Mutating a Minibinder Against the DjlA N-Terminal Domain

The target is the N-terminal domain of the bacterial co-chaperone DjlA.

Target sequence: MSELSKSAVQLNTMIKTAIHDEKITPWEREQIMMLADEDGIIDSHEKALLGQLQDMIQSGAIKLMKE
Starting binder sequence: SSFEKYKGLSAEEIFDGLMRDMSEATERLRNAKTKEERRAAFSDLREITNGIQKALIAMQLEEADPEKRRKIENEGDNEIYEIAEELAEVIANN

Predicted starting complex, target first:
Amino acid sequence: MSELSKSAVQLNTMIKTAIHDEKITPWEREQIMMLADEDGIIDSHEKALLGQLQDMIQSGAIKLMKE
Amino acid sequence: SSFEKYKGLSAEEIFDGLMRDMSEATERLRNAKTKEERRAAFSDLREITNGIQKALIAMQLEEADPEKRRKIENEGDNEIYEIAEELAEVIANN
């Protein structure tokens, strides 16, 4: 089983939750980053997903909560 | 159907298209002026991320060697396998 493909699916699931809630906590964002960087390798699919999450936070589409 | 524009594309190409769709929906959210516009954009984002999930699972199954594929099928519920089959059928038939 590809570890990177499995973590990309898990990463997308966490992003779906943030989209549903329209917000994300710093703890959740940290968990997403840790999942993506599990082996110190972030594949292209994970990079694309992380980039999109970052864009949604920076644009204000998803609110980064204090806690 | 939401998959009509993906007819004849690989799972990787579908993933790339969905990522572009996600970026476009995010921009619509940023520019939204009404609650209706925000709700529509978020509804699209949910559908897009569900499609991304299907494309990622399909790629995982396509790249798995025979032993890994059998393990995924045995350990995962049939839903993962059926999702990949449904996506392939939508691509081929639409």
């Amino acid at each position: 089983m590809s570890e990177l493909s499995k973590s990309a699916v898990q990463l997308n699931t966490m992003i779906k939750t943030a989209i549903h809630d329209e917000k994300i906590t710093p703890w959740e964002r940290e968990q997403i980053m840790m999942l993506a960087d599990e082996d110190g390798i972030i594949d292209s699919h994970e990079k694309a997903l992380l980039g999109q999450l970052q864009d949604m936070i920076q644009s204000g589409a998803i609110k980064l909560m204090k806690e | 159907s939401s998959f009509e524009k993906y007819k004849g594309l690989s799972a990787e190409e579908i993933f790339d298209g969905l990522m572009r769709d996600m970026s476009e929906a995010t921009e619509r959210l940023r520019n939204a002026k009404t609650k209706e516009e925000r709700r529509a954009a978020f509804s699209d984002l949910r559908e897009i991320t569900n499609g991304i999930q299907k494309a990622l699972i399909a790629m995982q199954l396509e790249e798995a060697d025979p032993e890994k594929r059998r393990k995924i099928e045995n350990e995962g519920d049939n839903e993962i396998y059926e999702i990949a089959e449904e996506l392939a059928e939508v691509i081929a038939n639409n």

The structures and binding outcomes described here were all computed by a structure prediction model, and none was measured in a laboratory.

1. Mutant 1 combined p.Arg30Asn in helix 1 of the binder with p.Phe42Met in helix 2. In this model, the pair appeared to leave the binder no better or worse at binding the target. Arg30 had rested against the target's Ser59, and Asn30 hydrogen-bonded to that same serine. Phe42 had covered the target's Ile19 and Glu22, and Met42 still did, although the binder's Leu45 lost its own contact with Ile19. A plausible reading is that one greasy side chain stood in adequately for another at position 42. The starting design remained the working design.

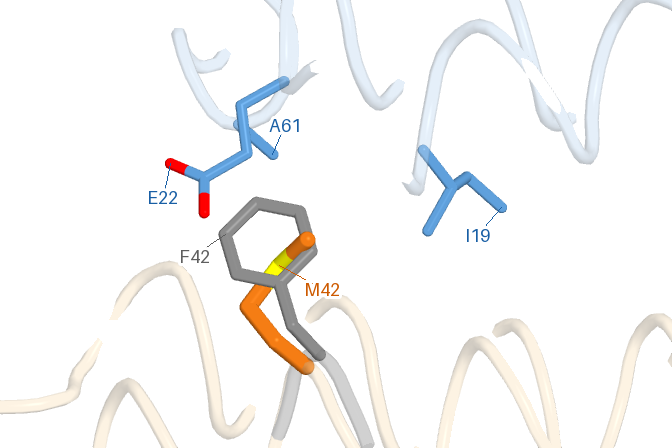
Close-up of p.Phe42Met with the target's Ile19, Glu22 and Ala61; the old side chain is gray, the new one orange and the target's residues blue. These views use one predicted model apiece and draw its polar contacts as dashes; the text counts only contacts that most of the models share.

2. Mutant 2 carried p.Glu12Lys in helix 1 and p.Leu56Tyr in helix 2. Looking at the two together, the predicted binding verdict was strongly unfavorable. In the working design, Glu12 hydrogen-bonded to the target's His45, and Leu56 sat against Ala8, Val9 and His45 of the target. The model could not place the mutant reliably, so its new contacts cannot be read. Lysine reversed the charge beside His45 and tyrosine put a bulkier, more polar group among small and greasy neighbors; either change, or both, may have been at fault. The working design was kept.

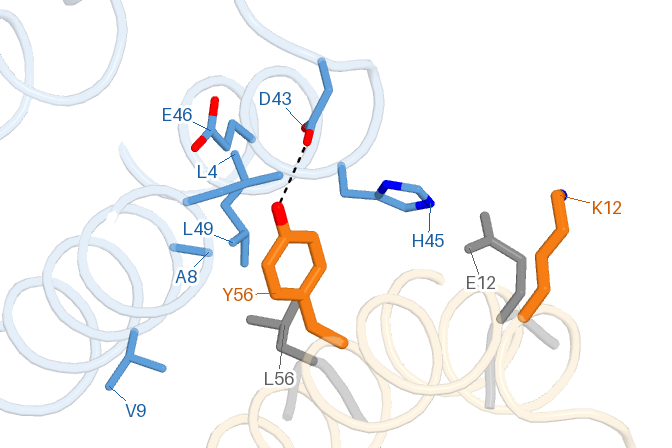
Close-up of p.Leu56Tyr and p.Glu12Lys with the target's Leu4, Ala8, Val9, Asp43, His45, Glu46 and Leu49.

3. Mutant 3 paired p.Asn50Gly with p.Leu56Gln, both in helix 2. Together they seemed to diminish predicted affinity sharply. Asn50 had hydrogen-bonded to the target's Lys16, and glycine has no side chain with which to do so. Leu56 had filled the greasy spot by Ala8, Val9 and His45, where glutamine offered a polar group instead. No trustworthy placement came out of the model, and the two mutations were not separated, so the share of each is unknown. The working design did not change.

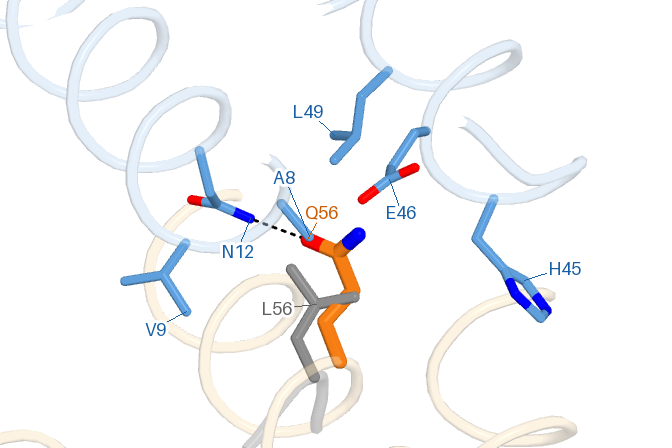
Close-up of p.Leu56Gln with the target's Ala8, Val9, Asn12, His45, Glu46 and Leu49.

4. Mutant 4 joined p.Phe15Tyr and p.Arg30Lys, both in helix 1. With these two made, predicted binding to the target stayed put. Phe15 had lain against the target's His45 and Ala48. Tyr15 kept His45, gave up Ala48, and used its side chain to hydrogen-bond to the backbone of His45. Lys30 stayed against Ser59 as arginine had. Elsewhere, the binder's Arg46 gained a salt bridge with the target's Glu22. The new polar contact at position 15 may simply have offset the lost greasy one. The working design stood.

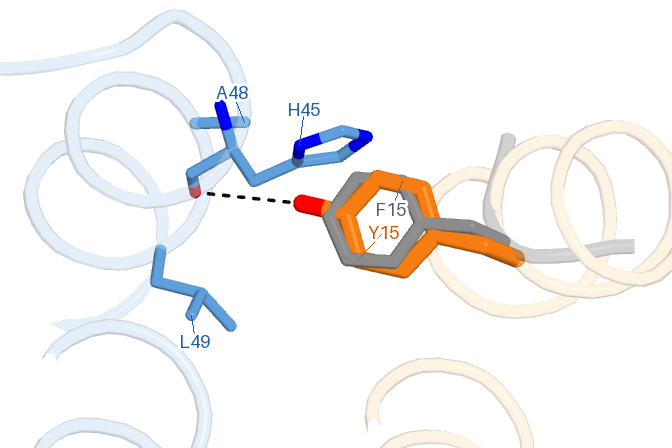
Close-up of p.Phe15Tyr with the target's His45, Ala48 and Leu49.

5. Mutant 5 made two small trims in helix 2, p.Thr49Ser and p.Ile52Val. In this model, they appeared to leave the binder better at binding the target. Ser49 kept the hydrogen bond from its backbone to the target's Asn12 but lost touch with Lys16, while Val52 still rested on Asn12. Around them, Phe15 reached Leu49 of the target, the backbone of Met19 hydrogen-bonded to Gln52, and Arg46 bridged to Glu22; Phe42 and Leu45 both let go of Ile19. The smaller side chains may have allowed a slightly different fit, though which mutation mattered is unknown. Mutant 5 became the working design.

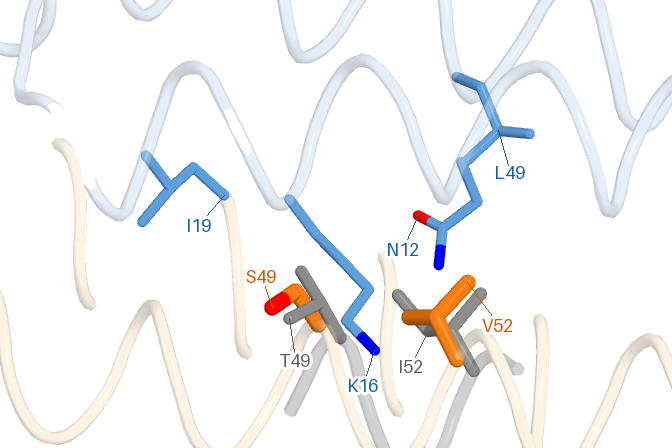
Close-up of p.Thr49Ser and p.Ile52Val with the target's Asn12, Lys16, Ile19 and Leu49.

6. Mutant 6 brought together p.Thr26Asp in helix 1 and p.Phe42Ile in helix 2. Looking at the pair, the predicted binding verdict was neutral. Thr26 had touched the target's Asp55 and Met56; Asp26 kept Met56 and hydrogen-bonded to Ser59. Ile42 held the contact with Glu22 that phenylalanine had made. The hydrogen bond from Met19's backbone to Gln52 disappeared. The gain at Ser59 may have been balanced by that loss and by setting a negative aspartate near the target's Asp55. Mutant 5 remained the working design.

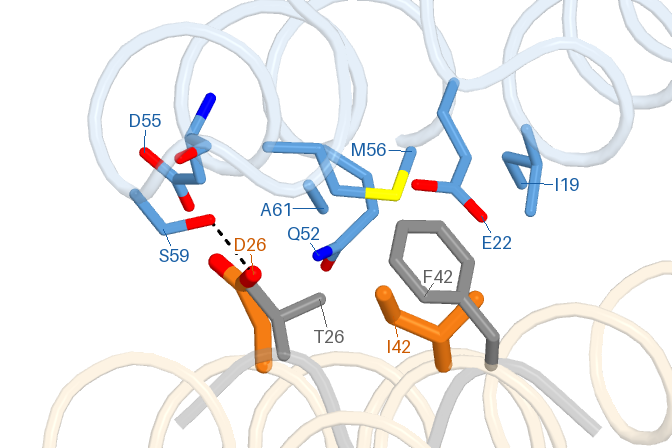
Close-up of p.Thr26Asp and p.Phe42Ile with the target's Ile19, Glu22, Gln52, Asp55, Met56, Ser59 and Ala61.

7. Mutant 7 held p.Leu45Met and p.Gln60Leu, both in helix 2. The two seemed to leave predicted affinity intact. Leu45 had contacted the target's Met56; Met45 kept that and added Ile19. Gln60 had only brushed Ser5, Lys6 and Val9, whereas Leu60 settled against Leu4, Ser5 and Lys6. The binder's Met22 also picked up Met56. More contacts brought no predicted gain, perhaps because much of the surface around position 60 is polar and gives leucine little reward. The working design was unchanged.

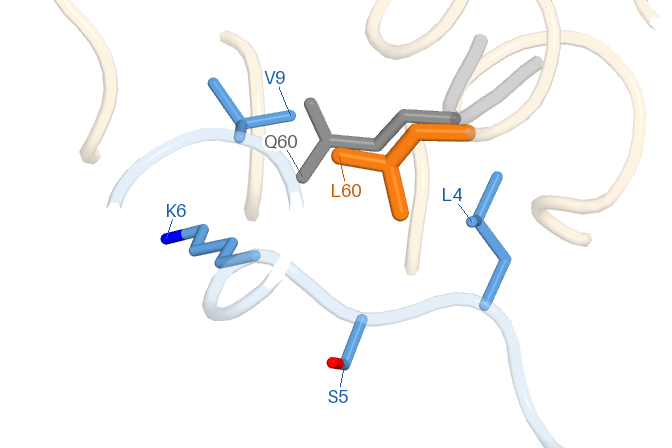
Close-up of p.Gln60Leu with the target's Leu4, Ser5, Lys6 and Val9.

8. Mutant 8 combined p.Lys54Tyr in helix 2 with p.Glu73Ala in helix 3. With both made, predicted binding to the target went up. Neither Lys54 nor Glu73 had a steady contact with the target, and neither did Tyr54 or Ala73. The interface therefore does not explain the result. An effect on the binder's own folding or stability is possible, but the contacts cannot show it, nor can they say which mutation counted. Mutant 8 became the working design.

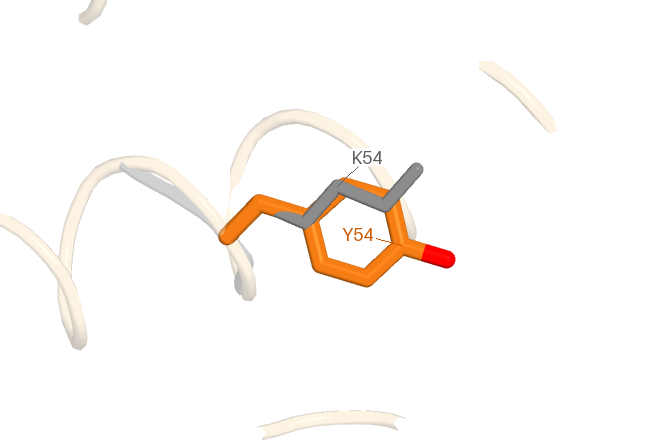
Close-up of p.Lys54Tyr, where no target residue is close enough to be drawn.

9. Mutant 9 set p.Phe15Tyr again, this time with p.Gln60His. In this model, the combination appeared to leave the binder much worse at binding the target. Phe15 now covered the target's His45, Ala48 and Leu49, and Gln60 lay against Ser5. The mutant's own pose was too uncertain to interpret. Tyr15 had been neutral in mutant 4, so histidine at position 60 may be to blame; but the working design had changed since then, and Phe15 had gained Leu49, so the tyrosine cannot be cleared. Mutant 8 was retained.

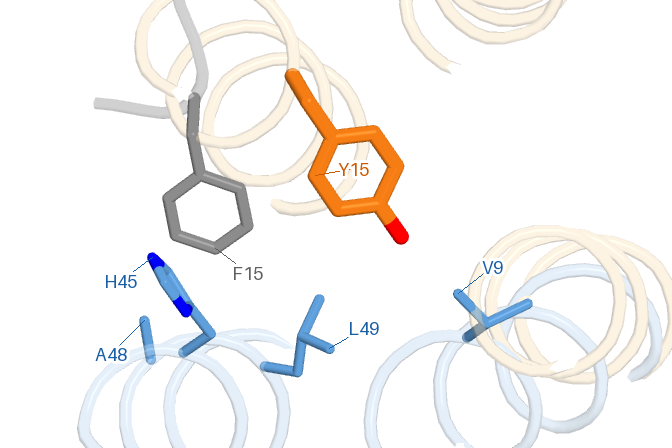
Close-up of p.Phe15Tyr, laid onto the earlier design's pose, with the target's Val9, His45, Ala48 and Leu49.

10. Mutant 10 placed p.Met19Trp in helix 1 alongside p.Gln53Leu in helix 2. Looking at them together, the predicted binding verdict was strongly unfavorable. Met19 had touched the target's Ala48, Leu49 and Gln52, with a backbone hydrogen bond to Gln52. Gln53's side chain had hydrogen-bonded to Asn12, Thr13 and the backbone of Val9, and had also rested on Lys16. The model lost confidence in where the mutant sat. Tryptophan's bulk and the loss of glutamine's polar group were both candidate causes. The working design stayed.

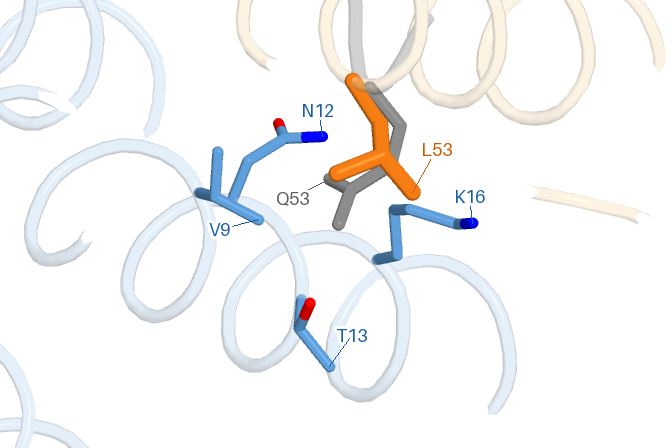
Close-up of p.Gln53Leu, laid onto the earlier design's pose, with the target's Val9, Asn12, Thr13 and Lys16.

11. Mutant 11 carried p.Glu12Ile in helix 1 and p.Val52Phe in helix 2. The two seemed to diminish predicted affinity sharply. Glu12 had hydrogen-bonded to the target's His45, which isoleucine's side chain cannot do. Val52 had rested on Asn12, and phenylalanine there is much larger. With no dependable pose for the mutant, the damage cannot be divided between the lost polar group and the added bulk. Mutant 8 continued as the working design.

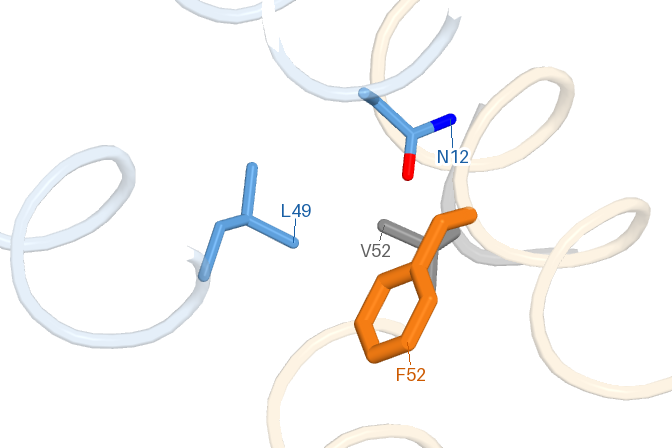
Close-up of p.Val52Phe with the target's Asn12 and Leu49.

12. Mutant 12 joined p.Phe42Trp and p.Arg46Lys, both in helix 2. With these made, predicted binding to the target went down. Trp42 touched more of the target than phenylalanine had, adding Ile19 and Ala61 to Glu22. Lys46, like arginine, had only a loose hold, near Ile19 and His20. Meanwhile Leu45 lost Met56 and Ser49 lost Lys16. Tryptophan's size may have disturbed these neighbors, though the lysine was not tested apart from it. The working design was not replaced.

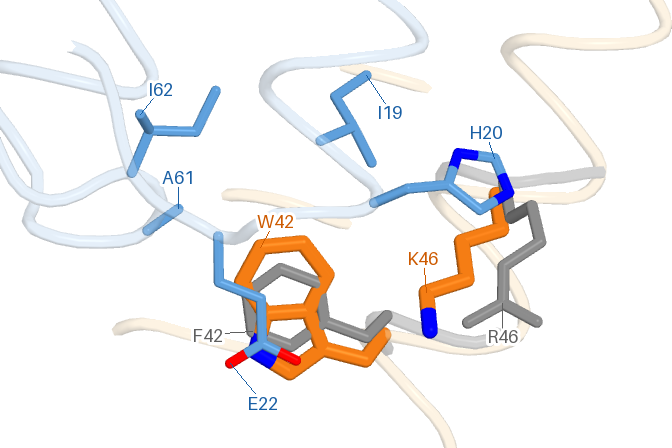
Close-up of p.Phe42Trp and p.Arg46Lys with the target's Ile19, His20, Glu22, Ala61 and Ile62.

13. Mutant 13 paired p.Leu29Val in helix 1 with p.Gln53Leu in helix 2. In this model, the pair appeared to leave the binder no better or worse at binding the target. Val29 kept leucine's contact with Ala61. Leu53 gave up the hydrogen bonds to Asn12, Thr13 and the backbone of Val9, yet still lay along Lys16. Since p.Gln53Leu was tolerated here in the same working design, Trp19 becomes the likelier source of mutant 10's large predicted drop. Mutant 8 was still the working design.

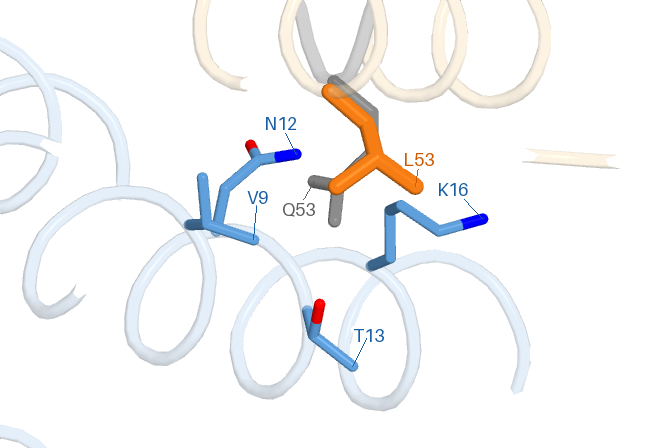
Close-up of p.Gln53Leu with the target's Val9, Asn12, Thr13 and Lys16.

14. Mutant 14 introduced two serines in helix 2, p.Asn50Ser and p.Gln53Ser. Looking at both, the predicted binding verdict was unfavorable. Asn50's hydrogen bond to the target's Lys16 dwindled to a loose touch from Ser50. Ser53 kept a hydrogen bond to Asn12 but lost those to Thr13 and the backbone of Val9, along with its contact with Lys16. Serine is shorter than either original residue, so the likely trouble is that both positions loosened their hold on Lys16 at once. The working design remained.

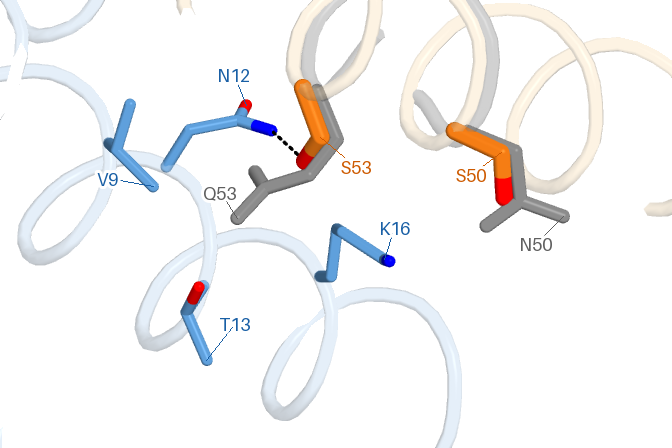
Close-up of p.Gln53Ser and p.Asn50Ser with the target's Val9, Asn12, Thr13 and Lys16.

15. Mutant 15 combined p.Phe15Glu in helix 1 with p.Lys68Ile in helix 3. Together they seemed to diminish predicted affinity sharply. Phe15 had covered the target's His45, Ala48 and Leu49, while Lys68 had only grazed Met1. The mutant could not be positioned with confidence. Putting a charged glutamate where an aromatic ring had met Ala48 and Leu49 is the more probable cause, given how little Lys68 touched, but the two were not tested separately. Mutant 8 was kept.

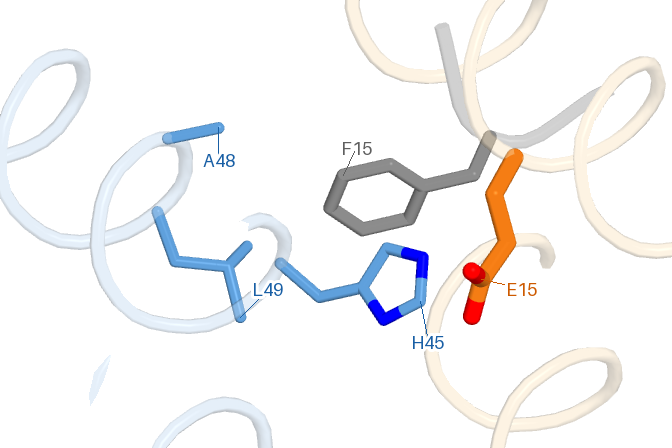
Close-up of p.Phe15Glu with the target's His45, Ala48 and Leu49.

16. Mutant 16 held p.Lys71Glu in helix 3 and p.Gly76Ser in a loop. With both made, predicted binding to the target went up. None of the four side chains, old or new, had a steady contact with the target, so the contacts give no reason for the improvement and do not favor one mutation over the other. Mutant 16 became the working design.

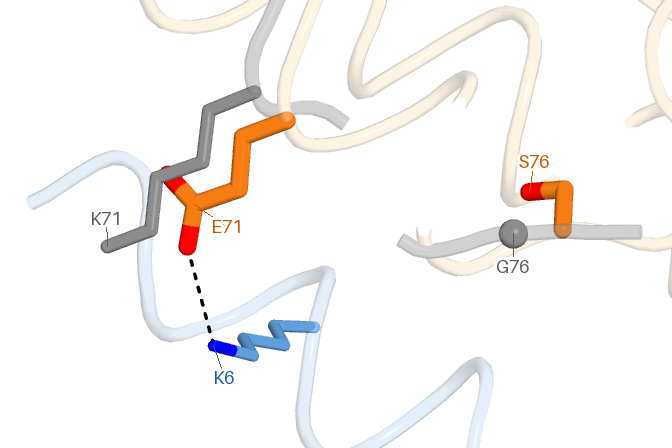
Close-up of p.Lys71Glu and p.Gly76Ser with the target's Lys6.

17. Mutant 17 set p.Leu56Lys in helix 2 with p.Glu75Thr in helix 3. In this model, they appeared to leave the binder much worse at binding the target. Leu56 had nestled among Ala8, Val9, Asn12 and His45; Lys56 formed salt bridges with the target's Asp43 and Glu46 instead. Thr75 lost glutamate's salt bridge with Lys6. Phe15 also let go of Ala48 and Leu49, and Met19 of Gln52, despite a few new contacts elsewhere. The new salt bridges probably did not repay the lost greasy contacts. Mutant 16 stayed the working design.

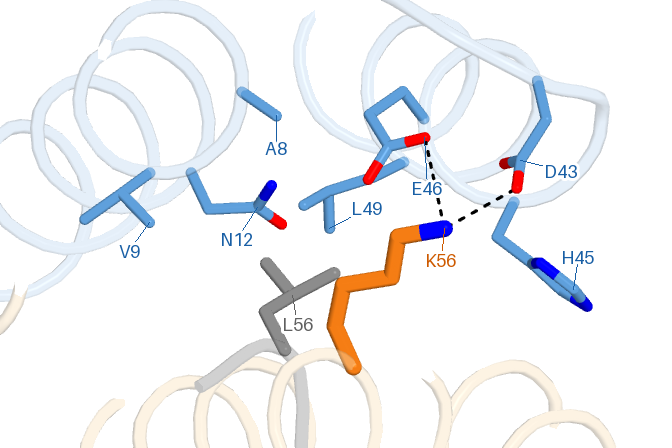
Close-up of p.Leu56Lys with the target's Ala8, Val9, Asn12, Asp43, His45, Glu46 and Leu49.

18. Mutant 18 carried p.Glu12Lys in helix 1 and p.Ile57Phe in helix 2. Looking at the two, the predicted binding verdict was unfavorable. Lys12 had no steady contact with the target, so glutamate's hydrogen bond to His45 was gone. Phe57 stayed on Val9 as isoleucine had, but the binder's Gln60 lost Val9. The reversed charge at position 12 is the plainer suspect, without excluding the larger ring at 57. The working design was left alone.

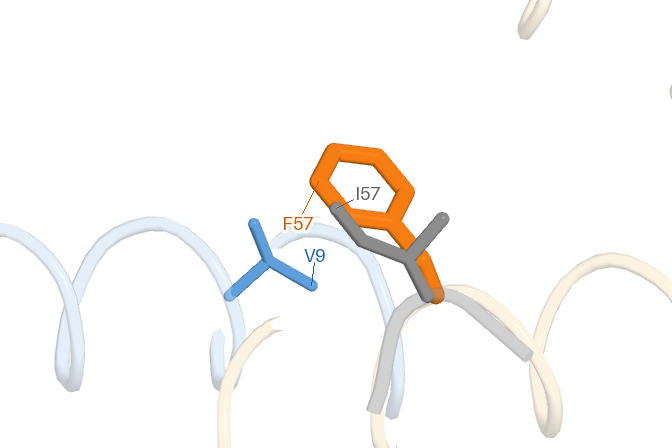
Close-up of p.Ile57Phe with the target's Val9.

19. Mutant 19 paired p.Phe42Tyr with p.Asn50Asp, both in helix 2. The pair seemed to leave predicted affinity intact. Tyr42 kept Glu22 and Ala61, and its side chain hydrogen-bonded to the backbone of Ala61. Asp50 exchanged asparagine's hydrogen bond to Lys16 for a salt bridge, as suits a negative group beside a positive one. Leu56 lost Asn12, which may have offset part of the gain. The working design did not change.

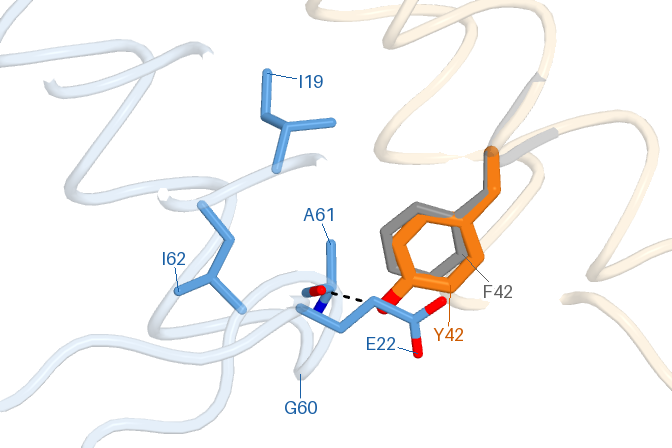
Close-up of p.Phe42Tyr with the target's Ile19, Glu22, Gly60, Ala61 and Ile62.

Mutant 16 was therefore the best design overall, and it was predicted to bind far better than the start. It differs by p.Thr49Ser, p.Ile52Val, p.Lys54Tyr, p.Lys71Glu, p.Glu73Ala and p.Gly76Ser.

Final binder sequence: SSFEKYKGLSAEEIFDGLMRDMSEATERLRNAKTKEERRAAFSDLREISNGVQYALIAMQLEEADPEKRREIANESDNEIYEIAEELAEVIANN

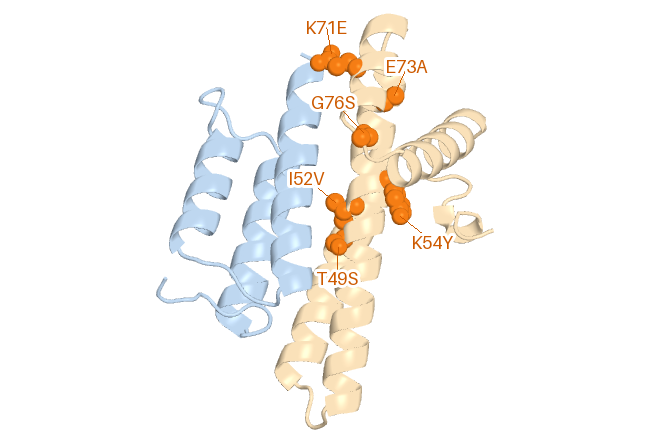
The whole final complex, with the target in pale blue, the binder in pale orange and the side chains that differ from the start as orange spheres.

What this target wants from a binder

The predictions favor two binder helices that bring a greasy core with polar contacts around it. Position 56 wants leucine against the target's Ala8, Val9 and His45: tyrosine, glutamine and lysine all came with large predicted losses, though always beside a second mutation. Position 15 wants an aromatic ring over His45, Ala48 and Leu49; phenylalanine is the safer choice, tyrosine had mixed results, and glutamate is best avoided. Methionine suits position 19, where tryptophan is a probable misfit.

At position 12, the predictions favor glutamate facing His45; lysine and isoleucine appeared only in mutants that fared worse. Position 50 should offer Lys16 a partner, either asparagine or aspartate, rather than glycine or serine. Position 53 can be glutamine or leucine, while serine is doubtful. Position 52 favors small, greasy valine over phenylalanine.

Position 42 is forgiving of phenylalanine, methionine, isoleucine and tyrosine, but tryptophan is a risk. Position 30 is similarly relaxed. Finally, four of the six changes kept in the final design, at positions 54, 71, 73 and 76, never steadily touched the target, so residues away from the interface deserve testing even when contacts cannot explain their predicted benefit.